Side-chain replacements in a minibinder against endonuclease YncB

The target is endonuclease YncB from Pseudacidovorax, of the thermonuclease family.

Target sequence: MALAAALLLCLVTAVSDGDTLHADCDGGEALTVRVHAIDAPESGQPHGRNARRLLARLALHREVELRCVDRDRYGRAVCAVQVPPTEDPDAPPSVDAGEAMLEAGMAWWYQQYADAQTPPARRRYAAAEARARRARVGLWKAANPTPPWQWRREQRALDTDDPERVH

Starting binder sequence: NPLVDAEFIDEVIDDIVEDFPDPDISDEELYRRVKADLEFFVDEEELEAAVELAMAKVKAKREARKR

Backbone model:
Amino acid sequence: MALAAALLLCLVTAVSDGDTLHADCDGGEALTVRVHAIDAPESGQPHGRNARRLLARLALHREVELRCVDRDRYGRAVCAVQVPPTEDPDAPPSVDAGEAMLEAGMAWWYQQYADAQTPPARRRYAAAEARARRARVGLWKAANPTPPWQWRREQRALDTDDPERVH
Amino acid sequence: NPLVDAEFIDEVIDDIVEDFPDPDISDEELYRRVKADLEFFVDEEELEAAVELAMAKVKAKREARKR
Repeated sequence: MALAAALLLCLVTAVSDGDTLHADCDGGEALTVRVHAIDAPESGQPHGRNARRLLARLALHREVELRCVDRDRYGRAVCAVQVPPTEDPDAPPSVDAGEAMLEAGMAWWYQQYADAQTPPARRRYAAAEARARRARVGLWKAANPTPPWQWRREQRALDTDDPERVH
Repeated sequence: NPLVDAEFIDEVIDDIVEDFPDPDISDEELYRRVKADLEFFVDEEELEAAVELAMAKVKAKREARKR
């Protein structure tokens, strides 16, 4: 029997990067939220600052709906995030923020989490990423963009090879 | 939609321009691609002005690279 996803109405108070936000939720709970099924460029990676700016444009200081499906090893709630349309912030949340990030080429569909998505959500995320790739928007302007998981691995290798920065 | 903060738009534009990897595309194709990126960050009312600013920045970077 699958656990029902918790639906929470929350006010987004901060956006840390293109896939992490902070929210104050009904019932007084404060969450650090990892946006489900996407992986955004790191802050030092090409497009990382604009990935954060886009998530902030979508969600910051807005009432959003969270559907949380997991908690990761860092204590973040792993949630699908619905936001009001940008042009009508008083409307009920109806836009999937993760899908919008993919559509803009500001995140990768992170297939490690795709198995936890419903089949319709997987189809929408795949289609959004495919449209962004074909339109060459955002990170897809590069022919061979480095995914964030590879960037993180490469940055760890550089830190190991340069002990002077440790000091 | 109150995000007509000139500093925000300028920062978005700077990063779009910095991350544009294809130096040989035509001005017409560059215009279309810059517009396609910017429309995610900018309302329709401000989009044309933002695109014009971004194009000026790309052209300046291209001229500096030729030197």

Every structure and outcome here is a computer prediction, and none has been measured at the bench.

Trial 1. What happens with V12T, in the binder's first helix?

Result: Predicted affinity is about unchanged. Both valine and threonine make a backbone-mediated hydrogen bond with target N50, and their similar size and branching probably make the exchange easy. The starting design remains the incumbent, the best so far and the basis for the next trial.

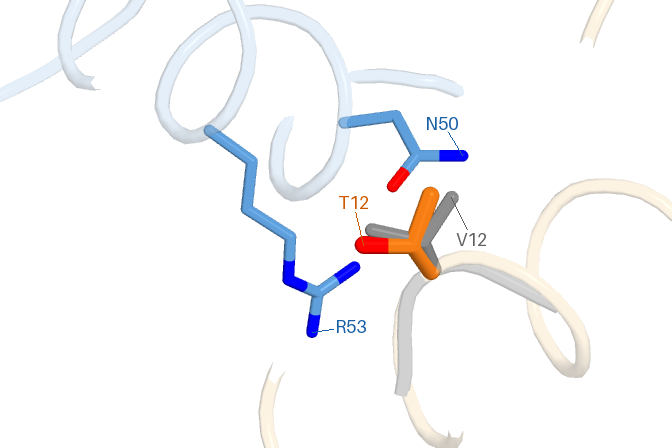
V12T beside target N50 and R53, with the old side chain gray, the new one orange and target residues blue. Throughout, dashed lines are the polar contacts of just the one model drawn; the description keeps to bonds found in a majority of the models.

Trial 2. How does D37A, in the second helix, fare?

Result: It is predicted to bind far worse. Binder D37 hydrogen-bonds to the backbone of target G138 and forms a salt bridge with target K141. Alanine's methyl group can do neither, which likely explains why the binder can no longer be placed reliably on the target.

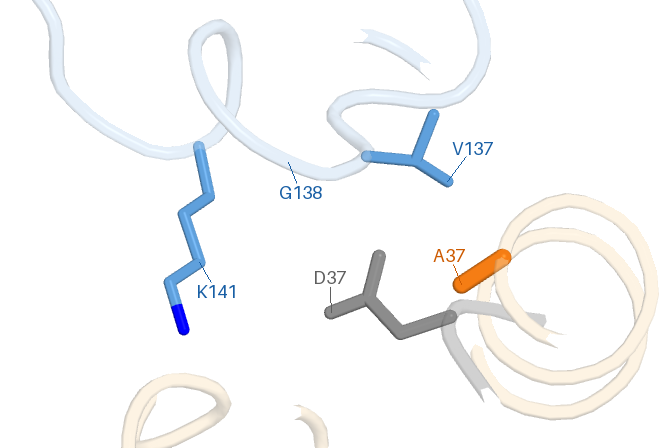
D37A with target V137, G138 and K141.

Trial 3. What about A36S, one position earlier in that helix?

Result: The variant comes out behind in the prediction. Alanine and serine both merely graze target V137, so the contacts do not explain the loss. Perhaps the hydroxyl gives up some contact with water while being too short to reach a partner.

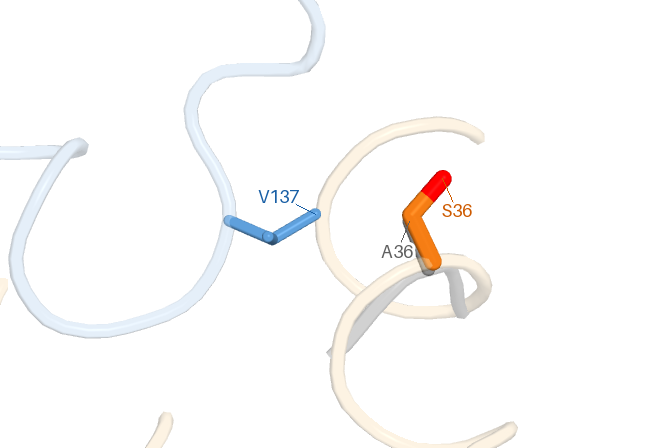
A36S with target V137.

Trial 4. What does reversing a charge in the second helix with D37K do?

Result: Predicted affinity decreases sharply, and no dependable binding arrangement emerges. Lysine cannot reproduce the aspartate's bonds to target G138 and K141, and it may repel K141. Together with D37A, this suggests that the carboxylate itself matters.

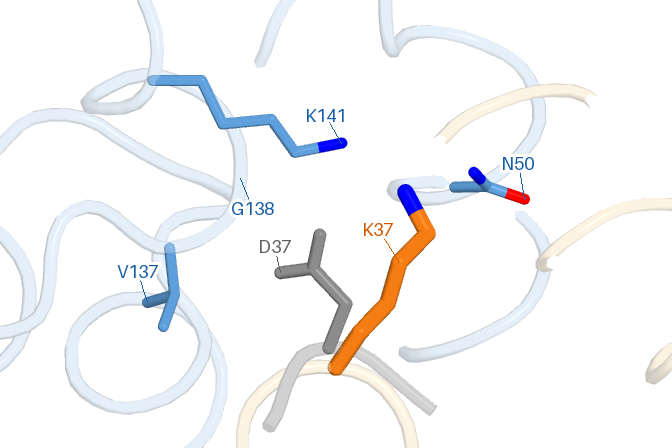
D37K with target N50, V137, G138 and K141.

Trial 5. How does E11R/D15P, a pair in the first helix, compare with the incumbent?

Result: It underperforms greatly in silico, and its position on the target becomes uncertain. In the incumbent, binder E11 forms a salt bridge with target R53, and binder D15 with target R49 and R53. The pair removes these acids, adds positive charge near the arginines and puts a proline inside a helix. Any of these could contribute.

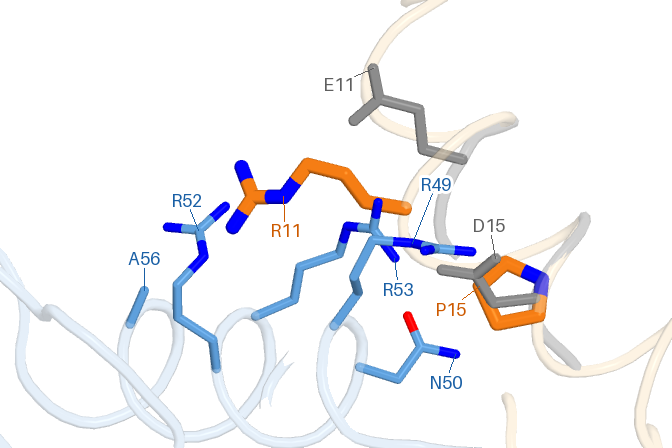
E11R/D15P laid onto the earlier design's pose, with target R49, N50, R52, R53 and A56.

Trial 6. What follows from F20V/D43L, in the binder's loops?

Result: The pair falls far behind in the prediction, with no trustworthy placement. Binder F20 originally rests against target K141, and binder D43 forms a salt bridge with target R57. Valine offers less surface and leucine has no charge, but their effects cannot be separated here.

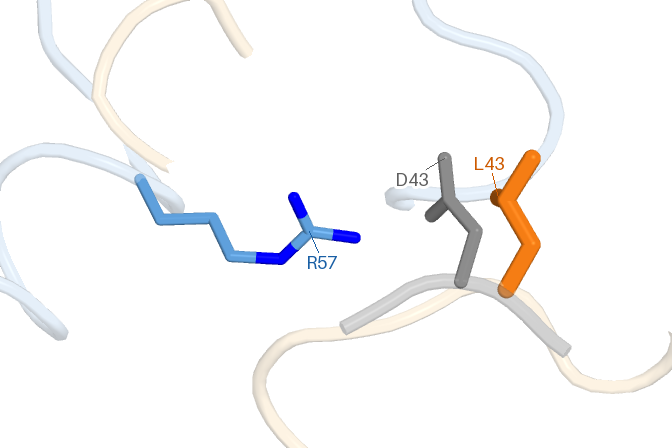
D43L with target R57.

Trial 7. And V12I/R33Q, in the first and second helices respectively?

Result: Predicted affinity decreases. Isoleucine keeps the backbone hydrogen bond with target N50. Binder R33 lies against target R136 despite their like charges, whereas glutamine only brushes target K141. Lost packing may outweigh the relief from repulsion, though the larger isoleucine could also be responsible.

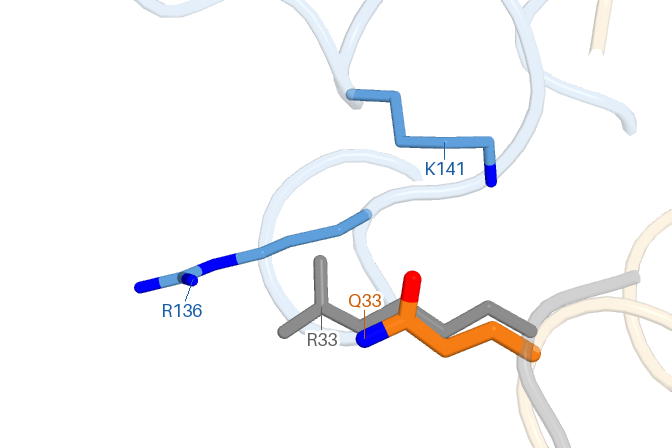
R33Q with target R136 and K141.

Trial 8. What if V12Y puts an aromatic ring on the first helix?

Result: This variant is predicted to bind much worse. With valine, the position makes a backbone hydrogen bond with target N50; with tyrosine, the complex has no clear arrangement. Since threonine is tolerated, a reasonable inference is that the ring is too large for the space.

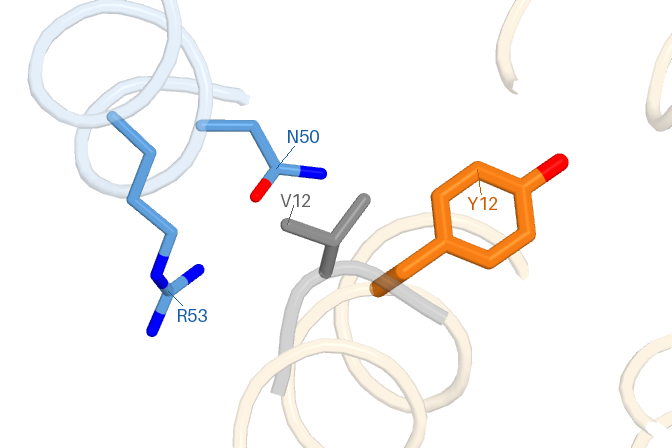
V12Y laid onto the earlier design's pose, with target N50 and R53.

Trial 9. Where does F41V, in the second helix, leave the design?

Result: It lands far behind in the prediction and cannot be docked with confidence. Binder F41 nestles against target N50, R53 and L54 and makes a backbone hydrogen bond with target R57. Valine is also hydrophobic, but probably too small to cover that surface.

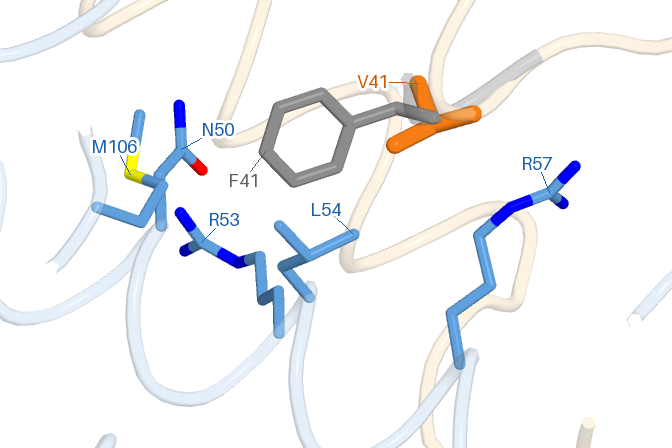
F41V laid onto the earlier design's pose, with target N50, R53, L54, R57 and M106.

Trial 10. What is the effect of V42Y, in the loop just after that helix?

Result: Predicted affinity decreases steeply, and the binder's placement becomes unreliable. Binder V42 has only glancing contact with target R57, so lost contacts explain little. Tyrosine may crowd its neighbors or reshape the loop.

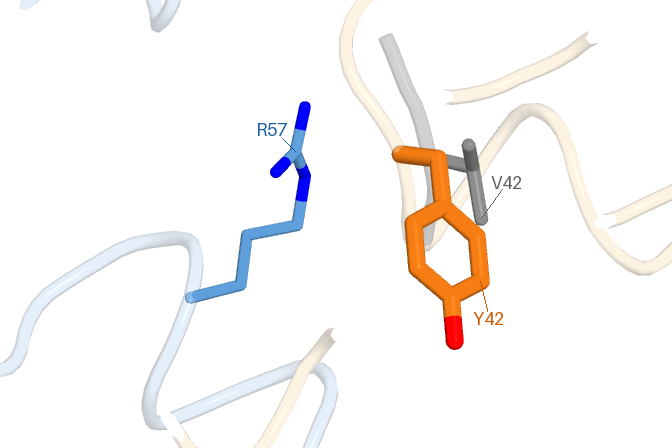
V42Y with target R57.

Trial 11. How does the second helix take A36Q?

Result: Predicted affinity increases. Where alanine only skims target V137, glutamine packs against it and hydrogen-bonds to target K141 and the backbone of target A135. Binder R33 also gains contact with K141. Glutamine seems to have the reach that serine lacks, carrying its polar group to partners. The A36Q design becomes the incumbent.

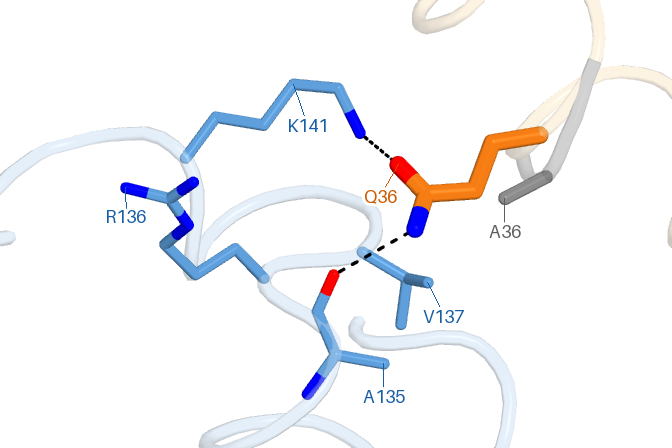
A36Q with target A135, R136, V137 and K141.

Trial 12. What comes of adding V4P/R33F, in the N-terminal loop and second helix?

Result: The pair outperforms the incumbent in silico. Proline, like valine, hardly meets target R57. Phenylalanine lies against target R136 and K141, and the close approach of like charges between binder R33 and target R136 is gone. A neutral ring plausibly suits the hydrocarbon stems of these basic residues, but proline might also help by stiffening the loop, so neither earns sole credit. Both join A36Q in the new incumbent.

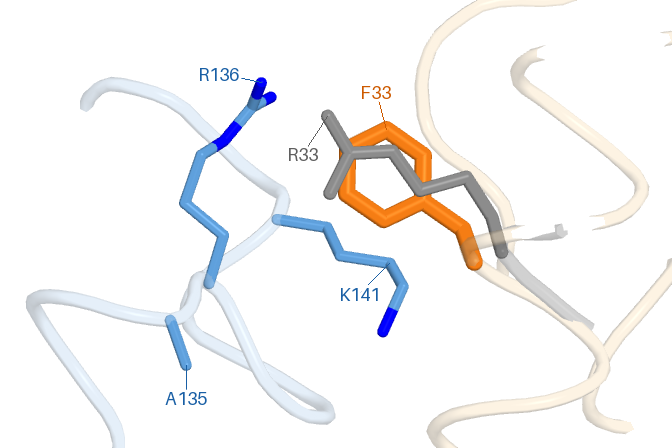
R33F with target A135, R136 and K141.

Trial 13. What does P2R do, near the binder's N-terminus?

Result: It is predicted to bind far worse. Proline lightly touches target L60 and R62, while arginine finds no lasting partner. Farther away, binder V12 loses its backbone hydrogen bond with target N50 and its packing against target R53, and binder P21 loses contact with target A142. Repulsion from R62 or a looser loop may shift the whole binder.

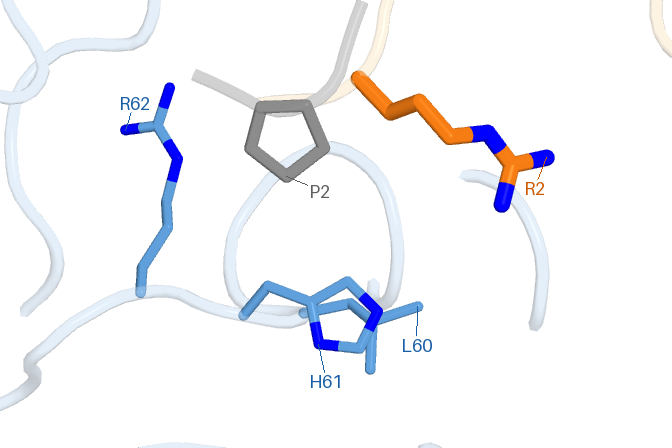
P2R with target L60, H61 and R62.

Trial 14. How does the charge reversal E11K, in the first helix, turn out?

Result: It comes out roughly level in the prediction. The salt bridge with target R53 gives way to faint contact with target N50 and R53. That bridge appears dispensable, perhaps because binder D15 also pairs with R53. The incumbent stays, keeping E11.

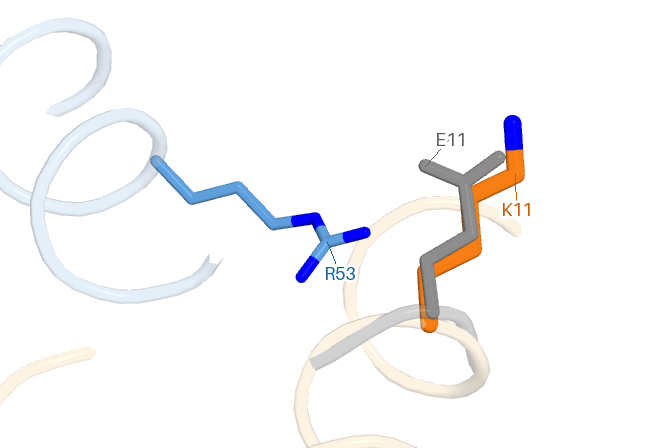
E11K with target R53.

Trial 15. What about N1L/V12Q, at the N-terminus and in the first helix?

Result: The pair underperforms by a wide margin in silico. Binder N1 hydrogen-bonds to the backbone of target T86 and rests on target P89, whereas leucine just grazes target R62 and T86. Glutamine hydrogen-bonds to target N50 but lacks valine's packing against target R53.

Binder D15 also loses its packing against target R49 and its salt bridges with R49 and R53. New contacts, from binder E11 to target R49 and binder D15 to target H47, suggest a shifted helix, which either replacement might cause.

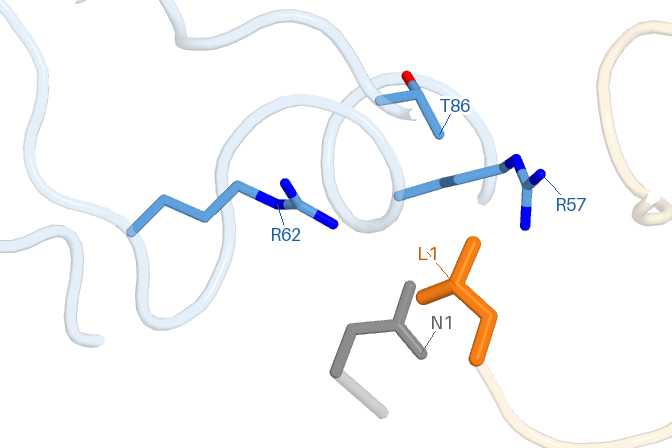
N1L with target R57, R62 and T86, the old binder laid onto the new pose.

Trial 16. What changes with D15H, in the first helix?

Result: Predicted affinity decreases. Histidine still lies against target R49, but hydrogen bonds replace the salt bridges to target R49 and R53. A mostly neutral ring probably complements these arginines less well than a negative charge does.

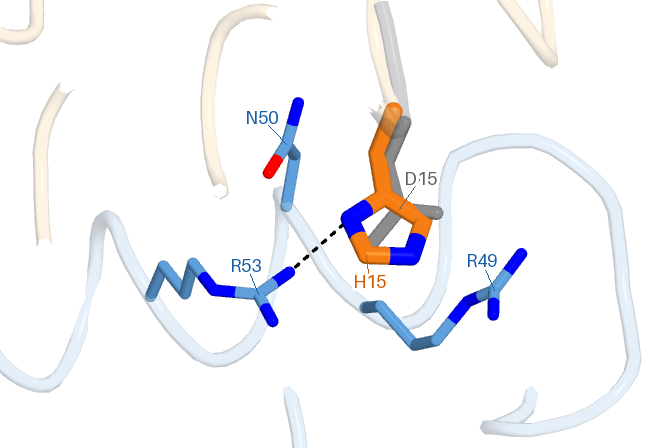
D15H with target R49, N50 and R53.

Trial 17. How does E11R/P21L, in the first helix and the loop after it, fare?

Result: It comes out far behind in the prediction. Arginine trades the salt bridge with target R53 for marginal contact with target N50 and R53. Binder P21 sits against target K141 and A142, while leucine holds no stable contact. The tolerance of E11K points toward P21L as the cause, but arginine is not lysine, and P21L is not tested alone.

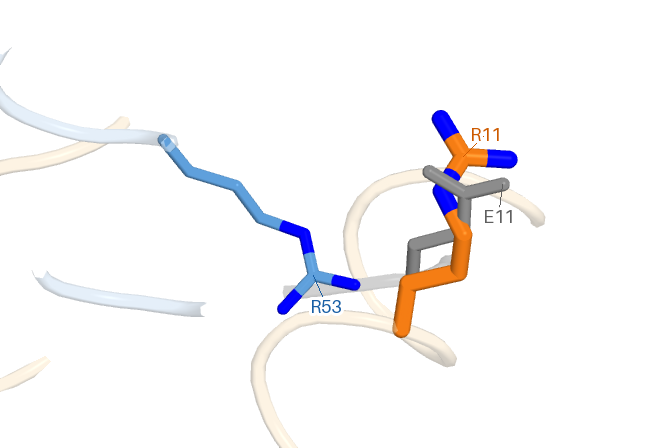
E11R with target R53.

The best design overall is the incumbent from trial 12, carrying V4P/R33F/A36Q. It is predicted to bind far better than the starting design, and its interface is modelled with confidence.

Final binder sequence: NPLPDAEFIDEVIDDIVEDFPDPDISDEELYRFVKQDLEFFVDEEELEAAVELAMAKVKAKREARKR

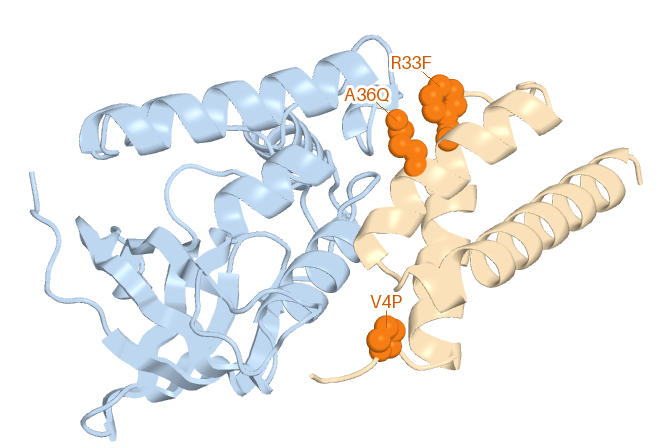
The whole final complex, with the target pale blue, the binder pale orange and the V4P, R33F and A36Q side chains as orange spheres.

What, then, does this target want from a binder? The predictions favor well-placed acids facing its basic surface: binder D37 at target G138 and K141, and binder D15 at target R49 and R53. The salt bridge from binder D43 to target R57 may also matter, while the charge at binder position 11 appears negotiable. They also favor a large hydrophobic ring at binder position 41, against target N50, R53, L54 and M106. Binder F8 and F40 add packing but are untested.

Along target A135 to K141, the predictions favor a polar side chain with glutamine's reach at binder position 36. Phenylalanine at binder position 33 fits there too, though it is tried only together with P4. Binder position 12 does best with a compact residue such as valine or threonine.

On the binder, the predictions argue against removing the charge at 15 or 37, shrinking 41, putting serine at 36 or tyrosine at 12 or 42, and exchanging P2 for arginine. They also lean toward keeping N1, F20 and P21, on the evidence of paired replacements only. As positions 2 and 42 show, a residue that scarcely meets the target is not necessarily free to change.